Target, a DUF2794 domain-containing protein from Alphaproteobacteria: MVNLITLKGSRHTSHKLLFSKTELTKILNAYSNGVIKDHWRDYAIDQTGKISIFSIFKNSREKATFCITKRRESNKKLERFSLEYRLRTVEVSSNLDKILKRLENMPKLLKN

Starting nanobody (VHH), numbered sequentially along the chain: EVQLVESGGGLVQAGGSLRLSCVASGIFPFKSMLAWYRQPPGNERDWVATIFGDDTYYADSVKGRFTVSRDNAKNTLYLQMNSLEPEDTATYYCWDGKGRIWGQGTLVTVSS

This is the structural model for those sequences.
């Protein structure tokens, strides 16, 4: 009796993988700094599936320039973040701070 | 195109409070990122606070003193500023997370 209730509740509600409030605070700070410096102008966020994605756009009518993705490793309960530049992965880490430092240090090729 | 108009700035003594308003000409989309920025005299613009959905995020320098909120019925974003310090002197701007369209802002001057 106990195992069915616990399993259903845990599986159904915990299948989504969300950015935590602390993680979003850090991501939004980095995003806002880029807005101030005119590096990018728009965003999108998708937290409805097993992966959470914060997408950053230099122009809203183009594909995302950067994506910050949170995912759970397939054979472990470990969570990892990745930074993609134009759909190519440029950094992977369990430490979001490392991802955000990489984003800040990317070349200023997208200044305009 | 959404236009944003800030108001509520003025001269206030240190330790005082002010509430800023930002009225939009259009309806804020649900789950939109709405933010306050400020530009101290002679300095660059800094991020102050963001509201995204029901969650709020703050720069460390204002955390615990400032509160961002919104009233969707009035298409208005608010910034409640308490325990004001001279370092809070700046022109305050709101932004809807899209493109870089800054209004004239509203000046807050905090005197010693």
């Amino acid at each position: 009796m106990v195992n069915l209730i616990t399993l259903k509740g845990s599986r159904h509600t915990s299948h989504k993988l969300l950015f935590s409030k602390t993680e979003l605070t850090k991501i939004l700070n980095a995003y806002s700094n880029g807005v101030i410096k005119d590096h990018w102008r728009d965003y999108a966020i998708d937290q409805t599936g097993k992966i959470s994605i914060f997408s950053i756009f230099k122009n809203s009518r183009e594909k995302a320039t950067f994506c910050i993705t949170k995912r759970r490793e397939s054979n472990k309960k470990l969570e990892r973040f990745s930074l993609e530049y134009r759909l190519r992965t440029v950094e992977v880490s369990s430490n979001l701070d490392k991802i955000l430092k990489r984003l800040e240090n990317m070349p200023k090729l997208l200044k305009n | 195109e959404v236009q944003l108009v800030e108001s509520g700035g003025g001269l206030v003594q240190a330790g005082g409070s002010l509430r800023l308003s930002c009225v939009a000409s259009g309806i804020f989309p649900f789950k939109s990122m709405l933010a306050w920025y400020r530009q101290p005299p002679g300095n660059e613009r800094d991020w102050v606070a963001t509201i995204f959905g029901d969650d709020t995020y703050y720069a460390d320098s204002v955390k615990g003193r400032f509160t961002v909120s919104r009233d969707n019925a009035k298409n208005t974003l608010y910034l409640q500023m308490n325990s004001l310090e001279p370092e809070d002197t700046a022109t305050y701007y709101c932004w809807d997370g899209k493109g870089r369209i800054w209004g004239q802002g509203t000046l807050v001057t905090v005197s010693s």

All structures and changes in binding described here were computed predictions, not measurements.

## Candidate 1: Y57E and G97D

Y57E in CDR2 and G97D in CDR3 were together predicted to impair binding relative to the starting design, which remained the incumbent. Both edits added negative charge, one replacing an aromatic ring and the other a flexible glycine. Neither design could be placed reliably on the target, so no contacts explained the loss.

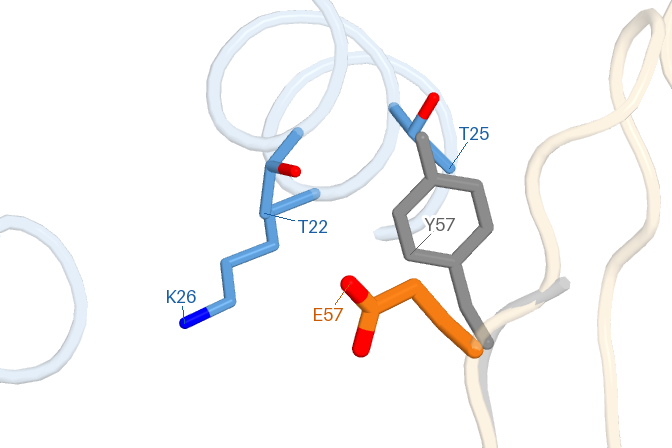
Y57E near target Thr22, Thr25 and Lys26, with the old binder laid onto the new pose, the old side chain gray, the new one orange and target residues blue. These views use one predicted model apiece and draw its polar contacts as dashes; the description keeps to bonds found in a majority of the models.

## Candidate 2: R100K

The CDR3 edit R100K left predicted affinity about the same and was not kept. It exchanged one long, positively charged side chain for another, and the binding mode was uncertain both before and after.

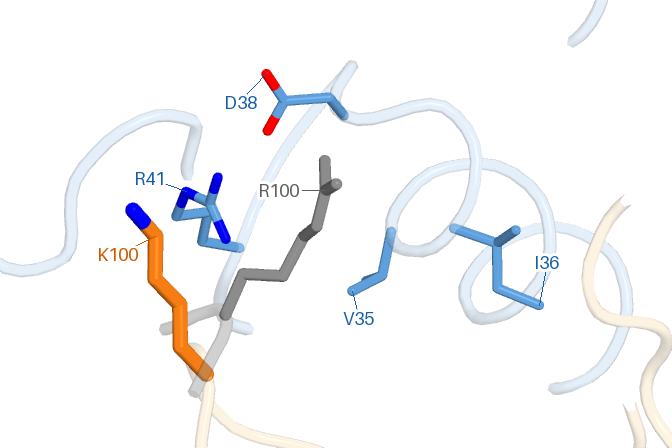
R100K with target Val35, Ile36, Asp38 and Arg41.

## Candidate 3: L34V and G97N

Combining L34V in CDR1 with G97N in CDR3 gave a large predicted gain, and this candidate became the incumbent. The nanobody now took a well-defined position on the target. Its Asn97 hydrogen-bonded to target Tyr31 and rested against target Tyr43, using a side chain that glycine lacked.

Binder Val34 made no consistent contact with the target. Any contribution from it was presumably indirect, perhaps through the way the smaller side chain supported CDR1. This comparison alone could not divide the credit.

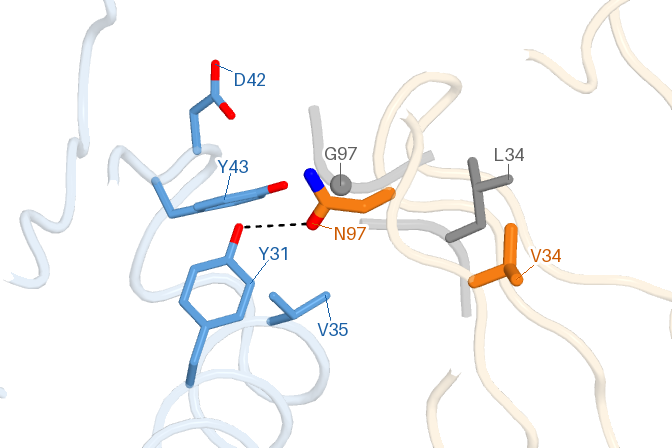
G97N and L34V with target Tyr31, Val35, Asp42 and Tyr43.

## Candidate 4: F52Q and Y58L

Two CDR2 edits, F52Q and Y58L, were predicted to be harmless but offered no gain, so the incumbent stayed. Binder Phe52 had lain against a hydrophobic patch of target Leu28, Tyr43 and Ile45, whereas Gln52 hydrogen-bonded to Tyr43. Binder position 58 only grazed target Thr25 with either side chain.

Elsewhere, binder Asn97 lost its hydrogen bond to target Tyr31, and binder Arg100 and Trp102 lost their packing against target Arg41 and Ile36, respectively. The new hydrogen bond may have offset some of this.

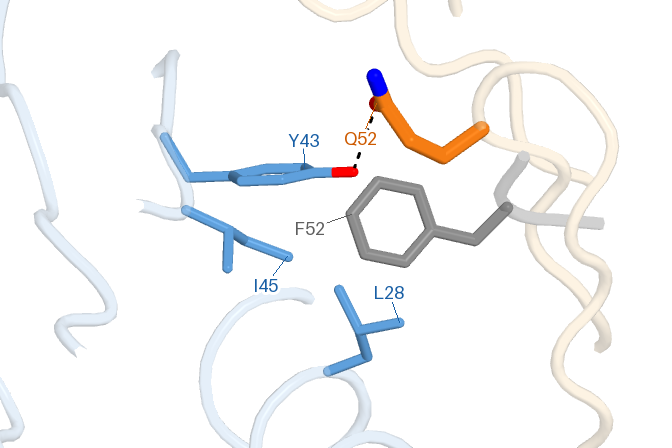
F52Q beside target Leu28, Tyr43 and Ile45.

## Candidate 5: M33F and T56D

With M33F in CDR1 and T56D in CDR2, predicted affinity was lower, and both edits were dropped. Binder Phe33 touched target Leu28, Tyr31 and Tyr43, just as methionine had. Binder Asp56 kept the backbone hydrogen bond to target Lys21 and added a salt bridge to it.

These contacts did not account for the loss. A rigid ring may have fitted less comfortably than methionine, and an exposed salt bridge often repays little of the cost of stripping water from its charges.

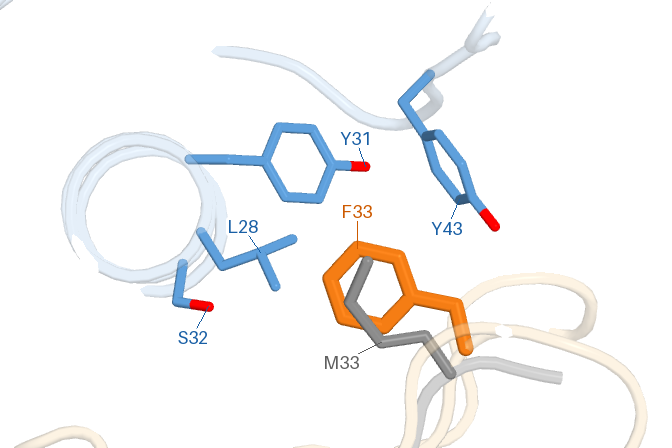
M33F among target Leu28, Tyr31, Ser32 and Tyr43.

## Candidate 6: N97L

N97L alone was predicted to be harmful, and asparagine was retained. Binder Leu97 pressed against target Tyr31 and Tyr43, but with no polar side chain it could hydrogen-bond to Tyr31 only through the backbone.

The pose also shifted. Binder Lys98 gained a salt bridge to target Asp42, while binder Met33 came away from target Tyr31 and binder Phe52 from target Leu28 and Tyr43. Accommodating leucine in CDR3 seemed to cost packing in the other loops.

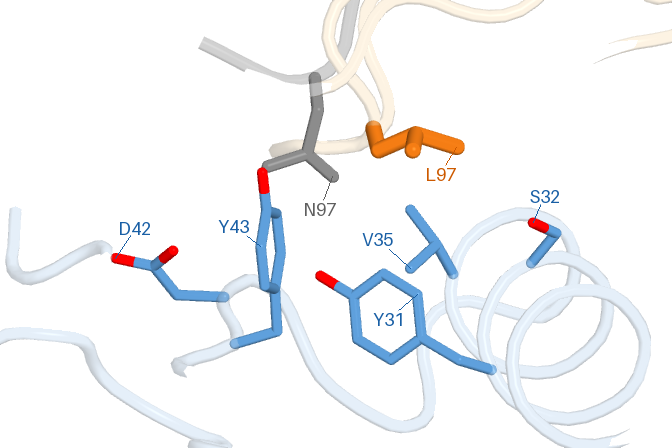
N97L with target Tyr31, Ser32, Val35, Asp42 and Tyr43.

## Candidate 7: T50L and Y58F

The CDR2 pair T50L and Y58F produced a large predicted loss and was discarded. In the incumbent, Thr50 only brushed target Leu28, and Tyr58 did the same with target Thr25, yet the edited nanobody had no dependable pose. Such light contacts did not explain the size of the effect. The larger leucine may have lacked room, although it was never tested alone.

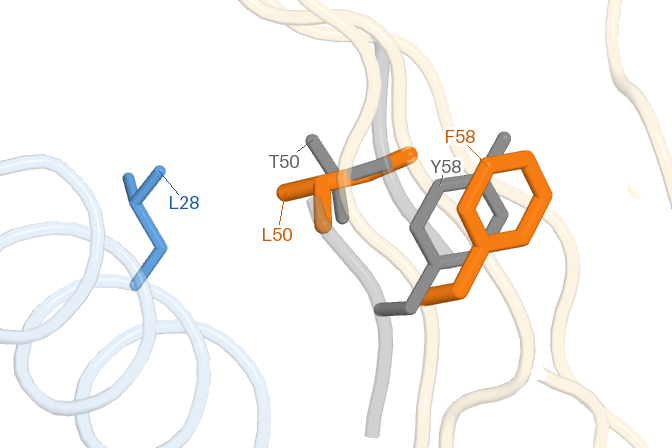
T50L and Y58F with target Leu28.

## Candidate 8: F52S

For F52S, the predicted effect was neutral, and the incumbent kept its phenylalanine. Like glutamine earlier, serine traded packing against target Leu28, Tyr43 and Ile45 for a hydrogen bond to Tyr43. Binder framework residue Trp47 picked up contact with target Leu28, while binder Asn97 lost its hold on target Tyr31 and Tyr43.

The ring at binder position 52 therefore appeared dispensable, plausibly because a target tyrosine can partner polar as well as hydrophobic side chains.

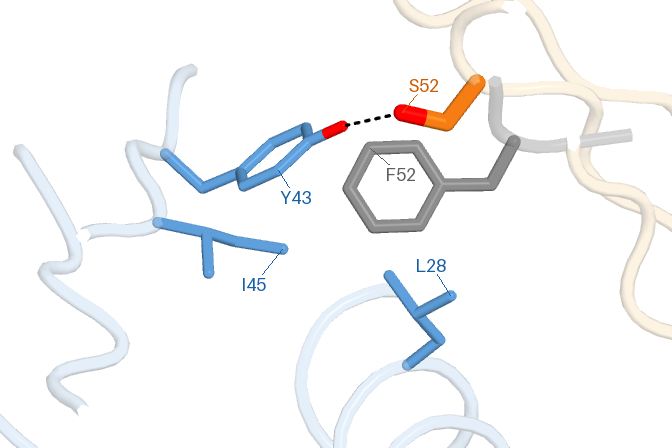
F52S beside target Leu28, Tyr43 and Ile45.

## Candidate 9: M33L and Y58E

M33L together with Y58E had a negative predicted effect, leaving the incumbent in place. Binder Leu33 still met target Tyr31 and Tyr43 but did not reach Leu28 as methionine had, and binder Phe52 also lost that contact. Binder Glu58, like the tyrosine before it, only skimmed target Thr25. Poorer coverage of target Leu28 was one possible cause and the added charge was another.

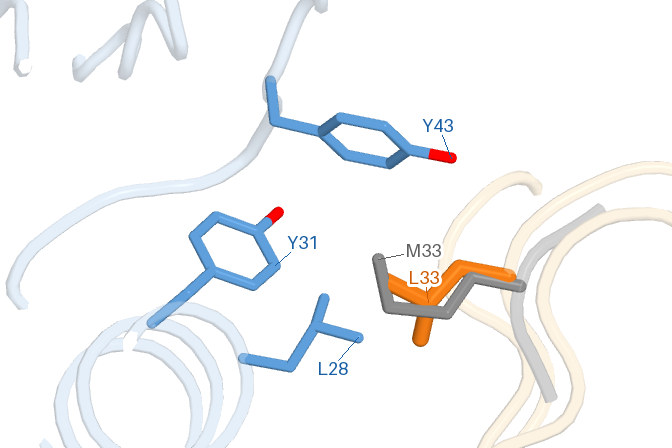
M33L with target Leu28, Tyr31 and Tyr43.

## Candidate 10: N97G

The reversion N97G was predicted to impair binding and was not adopted. Binder Gly97 made a backbone hydrogen bond to target Tyr31, and binder Trp95 gained packing against that residue, but position 97 no longer lay against target Tyr43.

This isolated a benefit of the asparagine, which had now outperformed both glycine and leucine, perhaps by reaching Tyr43 without displacing the other loops. The candidate also differed from the start only by L34V and still had a defined pose, suggesting that Val34 helped too.

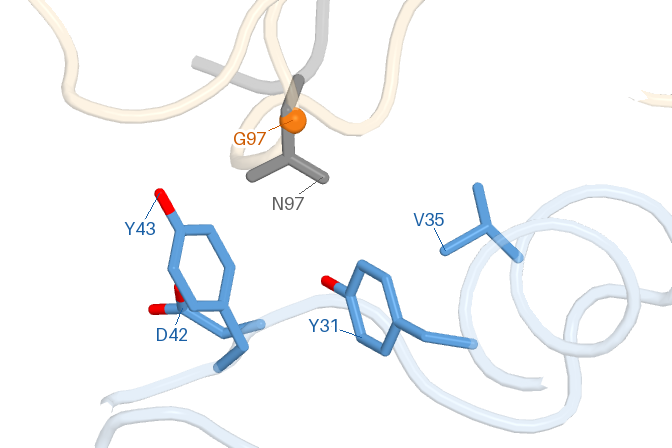
N97G with target Tyr31, Val35, Asp42 and Tyr43.

## Candidate 11: M33L and F52L

Pairing M33L with F52L was predicted to improve binding, and both joined L34V and G97N in the new incumbent. Binder Leu33 kept only target Tyr43 from methionine's partners. Binder Leu52 held target Leu28 and Tyr43 but gave up Ile45, and binder Trp47 came into contact with Leu28. The hydrogen bond from binder Asn97 to target Tyr31 disappeared, as did the packing of binder Trp102 against target Ile36.

M33L had also been part of candidate 9, where neither position 33 nor position 52 covered target Leu28. Here Leu52 and Trp47 did, so the gain may have reflected a better joint fit around that residue.

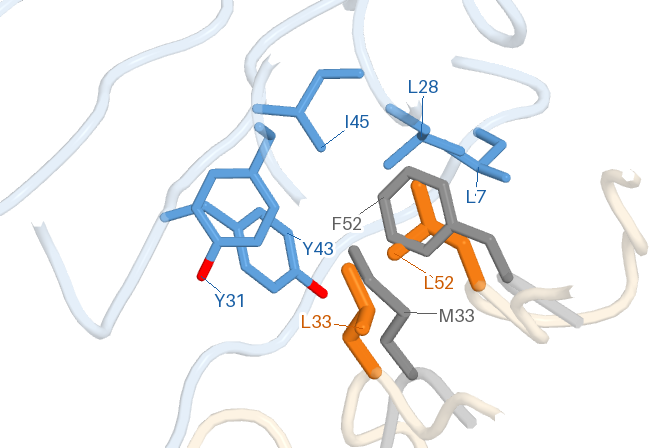
F52L and M33L with target Leu7, Leu28, Tyr31, Tyr43 and Ile45.

## Candidate 12: L33S and K98T

L33S in CDR1 and K98T in CDR3 were predicted to be very harmful and were rejected. Binder Leu33 had leaned on target Tyr43, while binder Lys98 had made only glancing contact with target Asn3 and Asp42. After the edits, no clear binding mode remained. Removing hydrophobic bulk at position 33 seemed the likelier cause, though the edits were not separated.

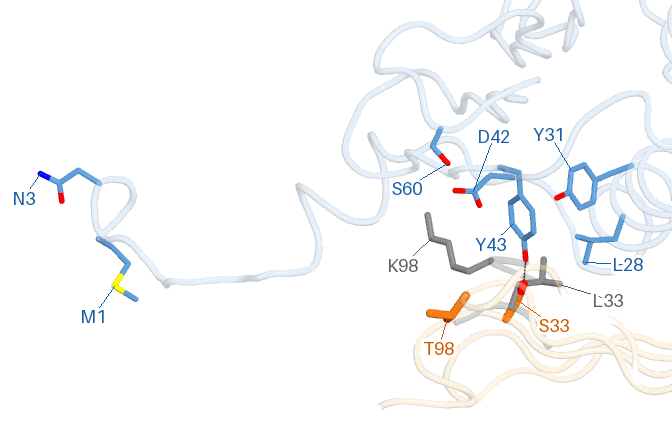
L33S and K98T with target residues including Asn3, Tyr31, Asp42 and Tyr43.

## Candidate 13: T50E and Y57R

After T50E and Y57R, predicted affinity was much lower, and the incumbent stood. Binder Tyr57 had stretched across Lys21, Leu24, Thr25 and Leu28 on a helical face of the target, with binder Thr50 just reaching target Leu28 and Ser32. The candidate could not be placed with confidence. Both edits put charge near the hydrophobic Leu28, which was probably unfavorable, and arginine may also have been repelled by target Lys21.

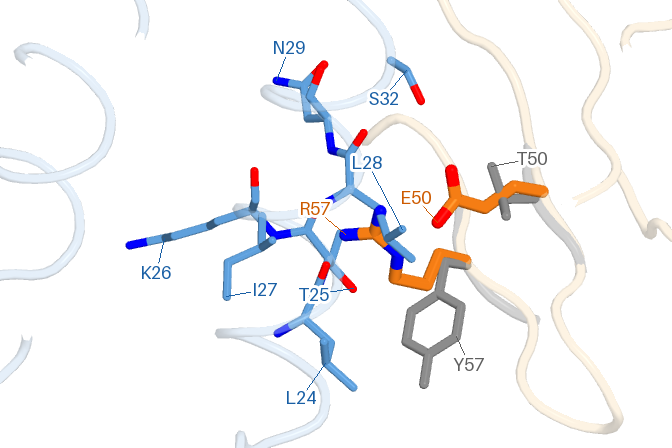
Y57R and T50E laid onto the earlier design's pose, near target Leu24, Thr25, Leu28 and Ser32.

## Candidate 14: L33I and L52V

A large predicted loss followed L33I and L52V, and neither was kept. Binder Ile33 still sat against target Tyr43. The shorter Val52, however, lost target Leu28 and scarcely reached Tyr43, and binder Tyr57 slipped off target Thr25.

Isoleucine and valine both branch closer to the backbone than leucine does. The result suggested that hydrophobic character alone was not enough at this pair of positions, and that shape and reach mattered.

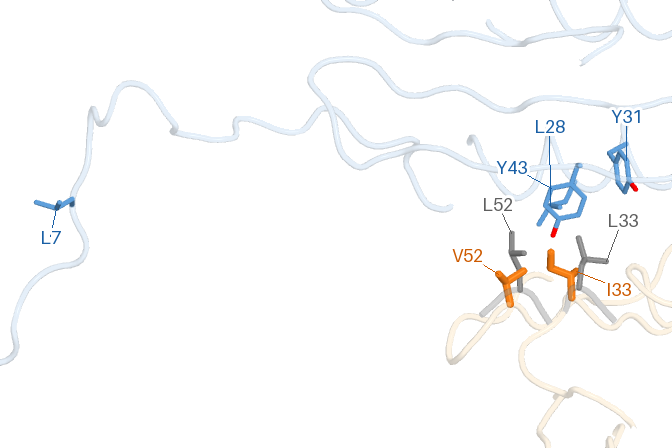
L52V and L33I with target Leu7, Leu28, Tyr31 and Tyr43.

## Candidate 15: L33D and Y57A

L33D with Y57A had a strongly negative predicted effect, so the incumbent was unchanged. The edits removed the binder leucine that met target Tyr43 and the ring that covered target Lys21, Leu24, Thr25 and Leu28, and the nanobody no longer settled into a reliable pose. Aspartate is costly to bury and alanine covers little surface, so either edit could have been responsible.

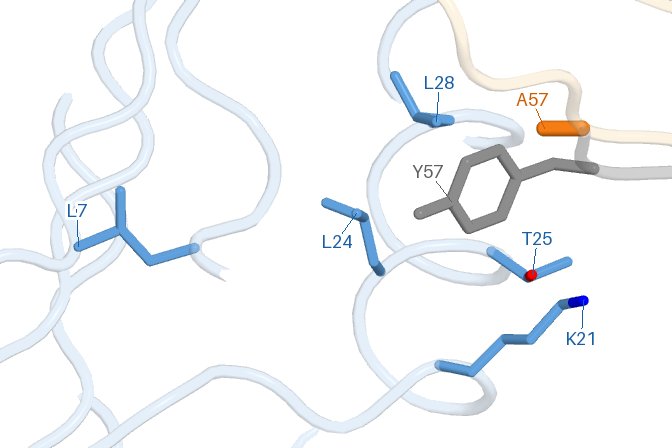
Y57A with target Leu7, Lys21, Leu24, Thr25 and Leu28.

## Candidate 16: L33Y

On its own, L33Y was predicted to impair binding severely, and leucine stayed. Binder Tyr33 kept the contact with target Tyr43 and added one with Tyr31, so the contacts gave no explanation. The space beside these target tyrosines may have been too tight for another ring, a reading consistent with the loss in the earlier candidate carrying Phe33.

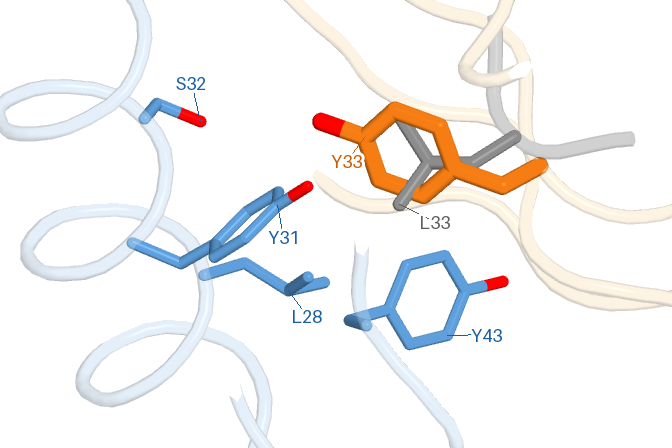
L33Y among target Leu28, Tyr31, Ser32 and Tyr43.

## Candidate 17: R100D

The CDR3 charge reversal R100D was predicted to be helpful and was carried into the incumbent. Binder Arg100 had made only marginal contact with target Arg41, a residue of like charge. Asp100 nestled against it and formed a salt bridge. Binder Trp95 also gained packing with target Tyr31, and binder Trp102 with target Val35.

Replacing repulsion with attraction was the likely reason. This also fitted the neutral result of R100K, which had preserved the positive charge, albeit in the starting design.

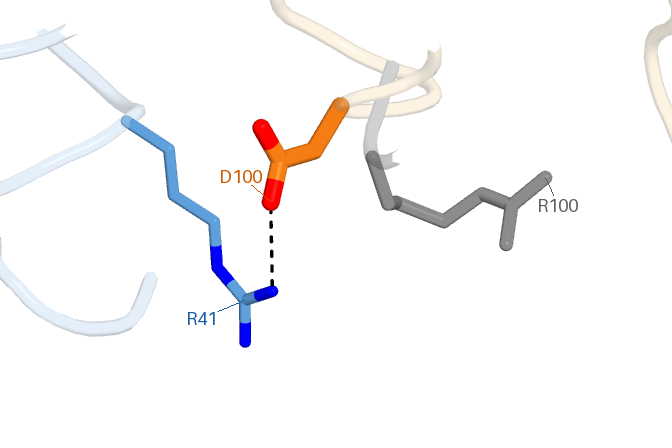
R100D beside target Arg41.

## Candidate 18: Y57T

Y57T brought a large predicted loss and was not kept. Where binder Tyr57 had spanned target Lys21, Leu24, Thr25 and Leu28, Thr57 touched target Glu91 in a different pose. Threonine was probably too small to cover the helical face. Glutamate, arginine and alanine at this position had each appeared in losing pairs, and this single edit supported the idea that the broad ring anchored the nanobody.

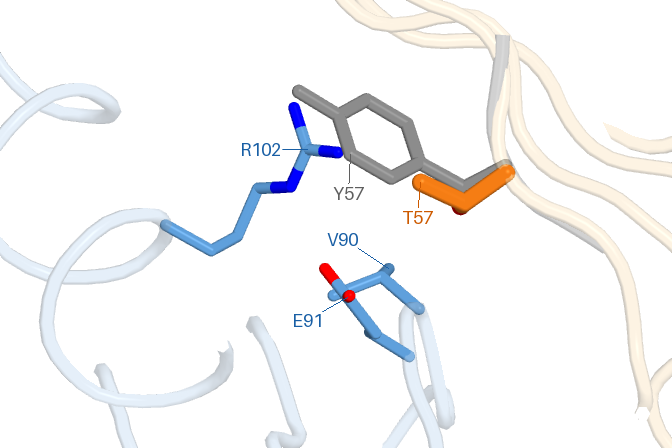
Y57T near target Val90, Glu91 and Arg102, with the old binder laid onto the new pose.

## What the predictions favored

The best design overall was candidate 17, which carried L33 in place of methionine (M33L) along with L34V, F52L, G97N and R100D. Its predicted affinity was far higher than that of the start, and its interface was modelled with confidence.

Final sequence: EVQLVESGGGLVQAGGSLRLSCVASGIFPFKSLVAWYRQPPGNERDWVATILGDDTYYADSVKGRFTVSRDNAKNTLYLQMNSLEPEDTATYYCWDNKGDIWGQGTLVTVSS

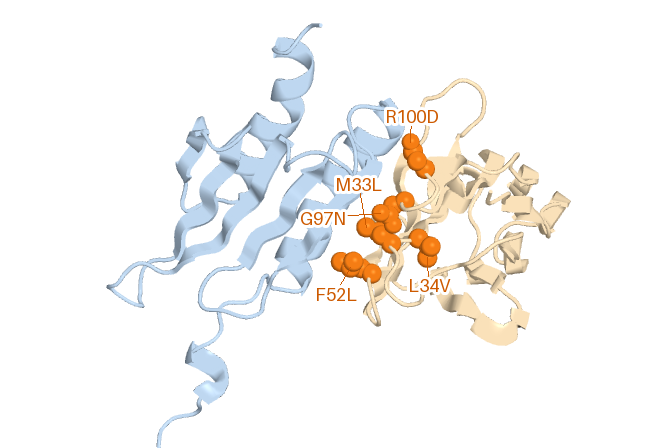
The whole final complex, with the target pale blue, the binder pale orange and side chains that differ from the start as orange spheres.

The predictions favored a binder that covered the target's helical face and neighboring strand. Binder Tyr57 lay across target Lys21, Leu24, Thr25 and Leu28, beside a backbone hydrogen bond between binder Thr56 and Lys21. Unedited binder residues extended the interface: Trp47 over target Thr25, Leu28, Asn29 and Ser32, Tyr37 hydrogen-bonded to Ser32, Arg45 against Ile36, and Trp95 and Trp102 against Val35.

Around target Leu28, Tyr31 and Tyr43, the preferred combination was leucine at binder positions 33 and 52, with Val34 apparently helping indirectly. Along the strand, the predictions favored a compact polar residue at position 97, where asparagine finally hydrogen-bonded to target Asp42 and rested on Tyr43, and an acidic residue at position 100 facing target Arg41.

The clearest things to avoid were shrinking binder Tyr57, tyrosine at position 33, and glycine or leucine at position 97. On the weaker evidence of paired edits, the predictions also disfavored small polar residues at position 33, Ile33 with Val52, and larger or charged side chains at position 50.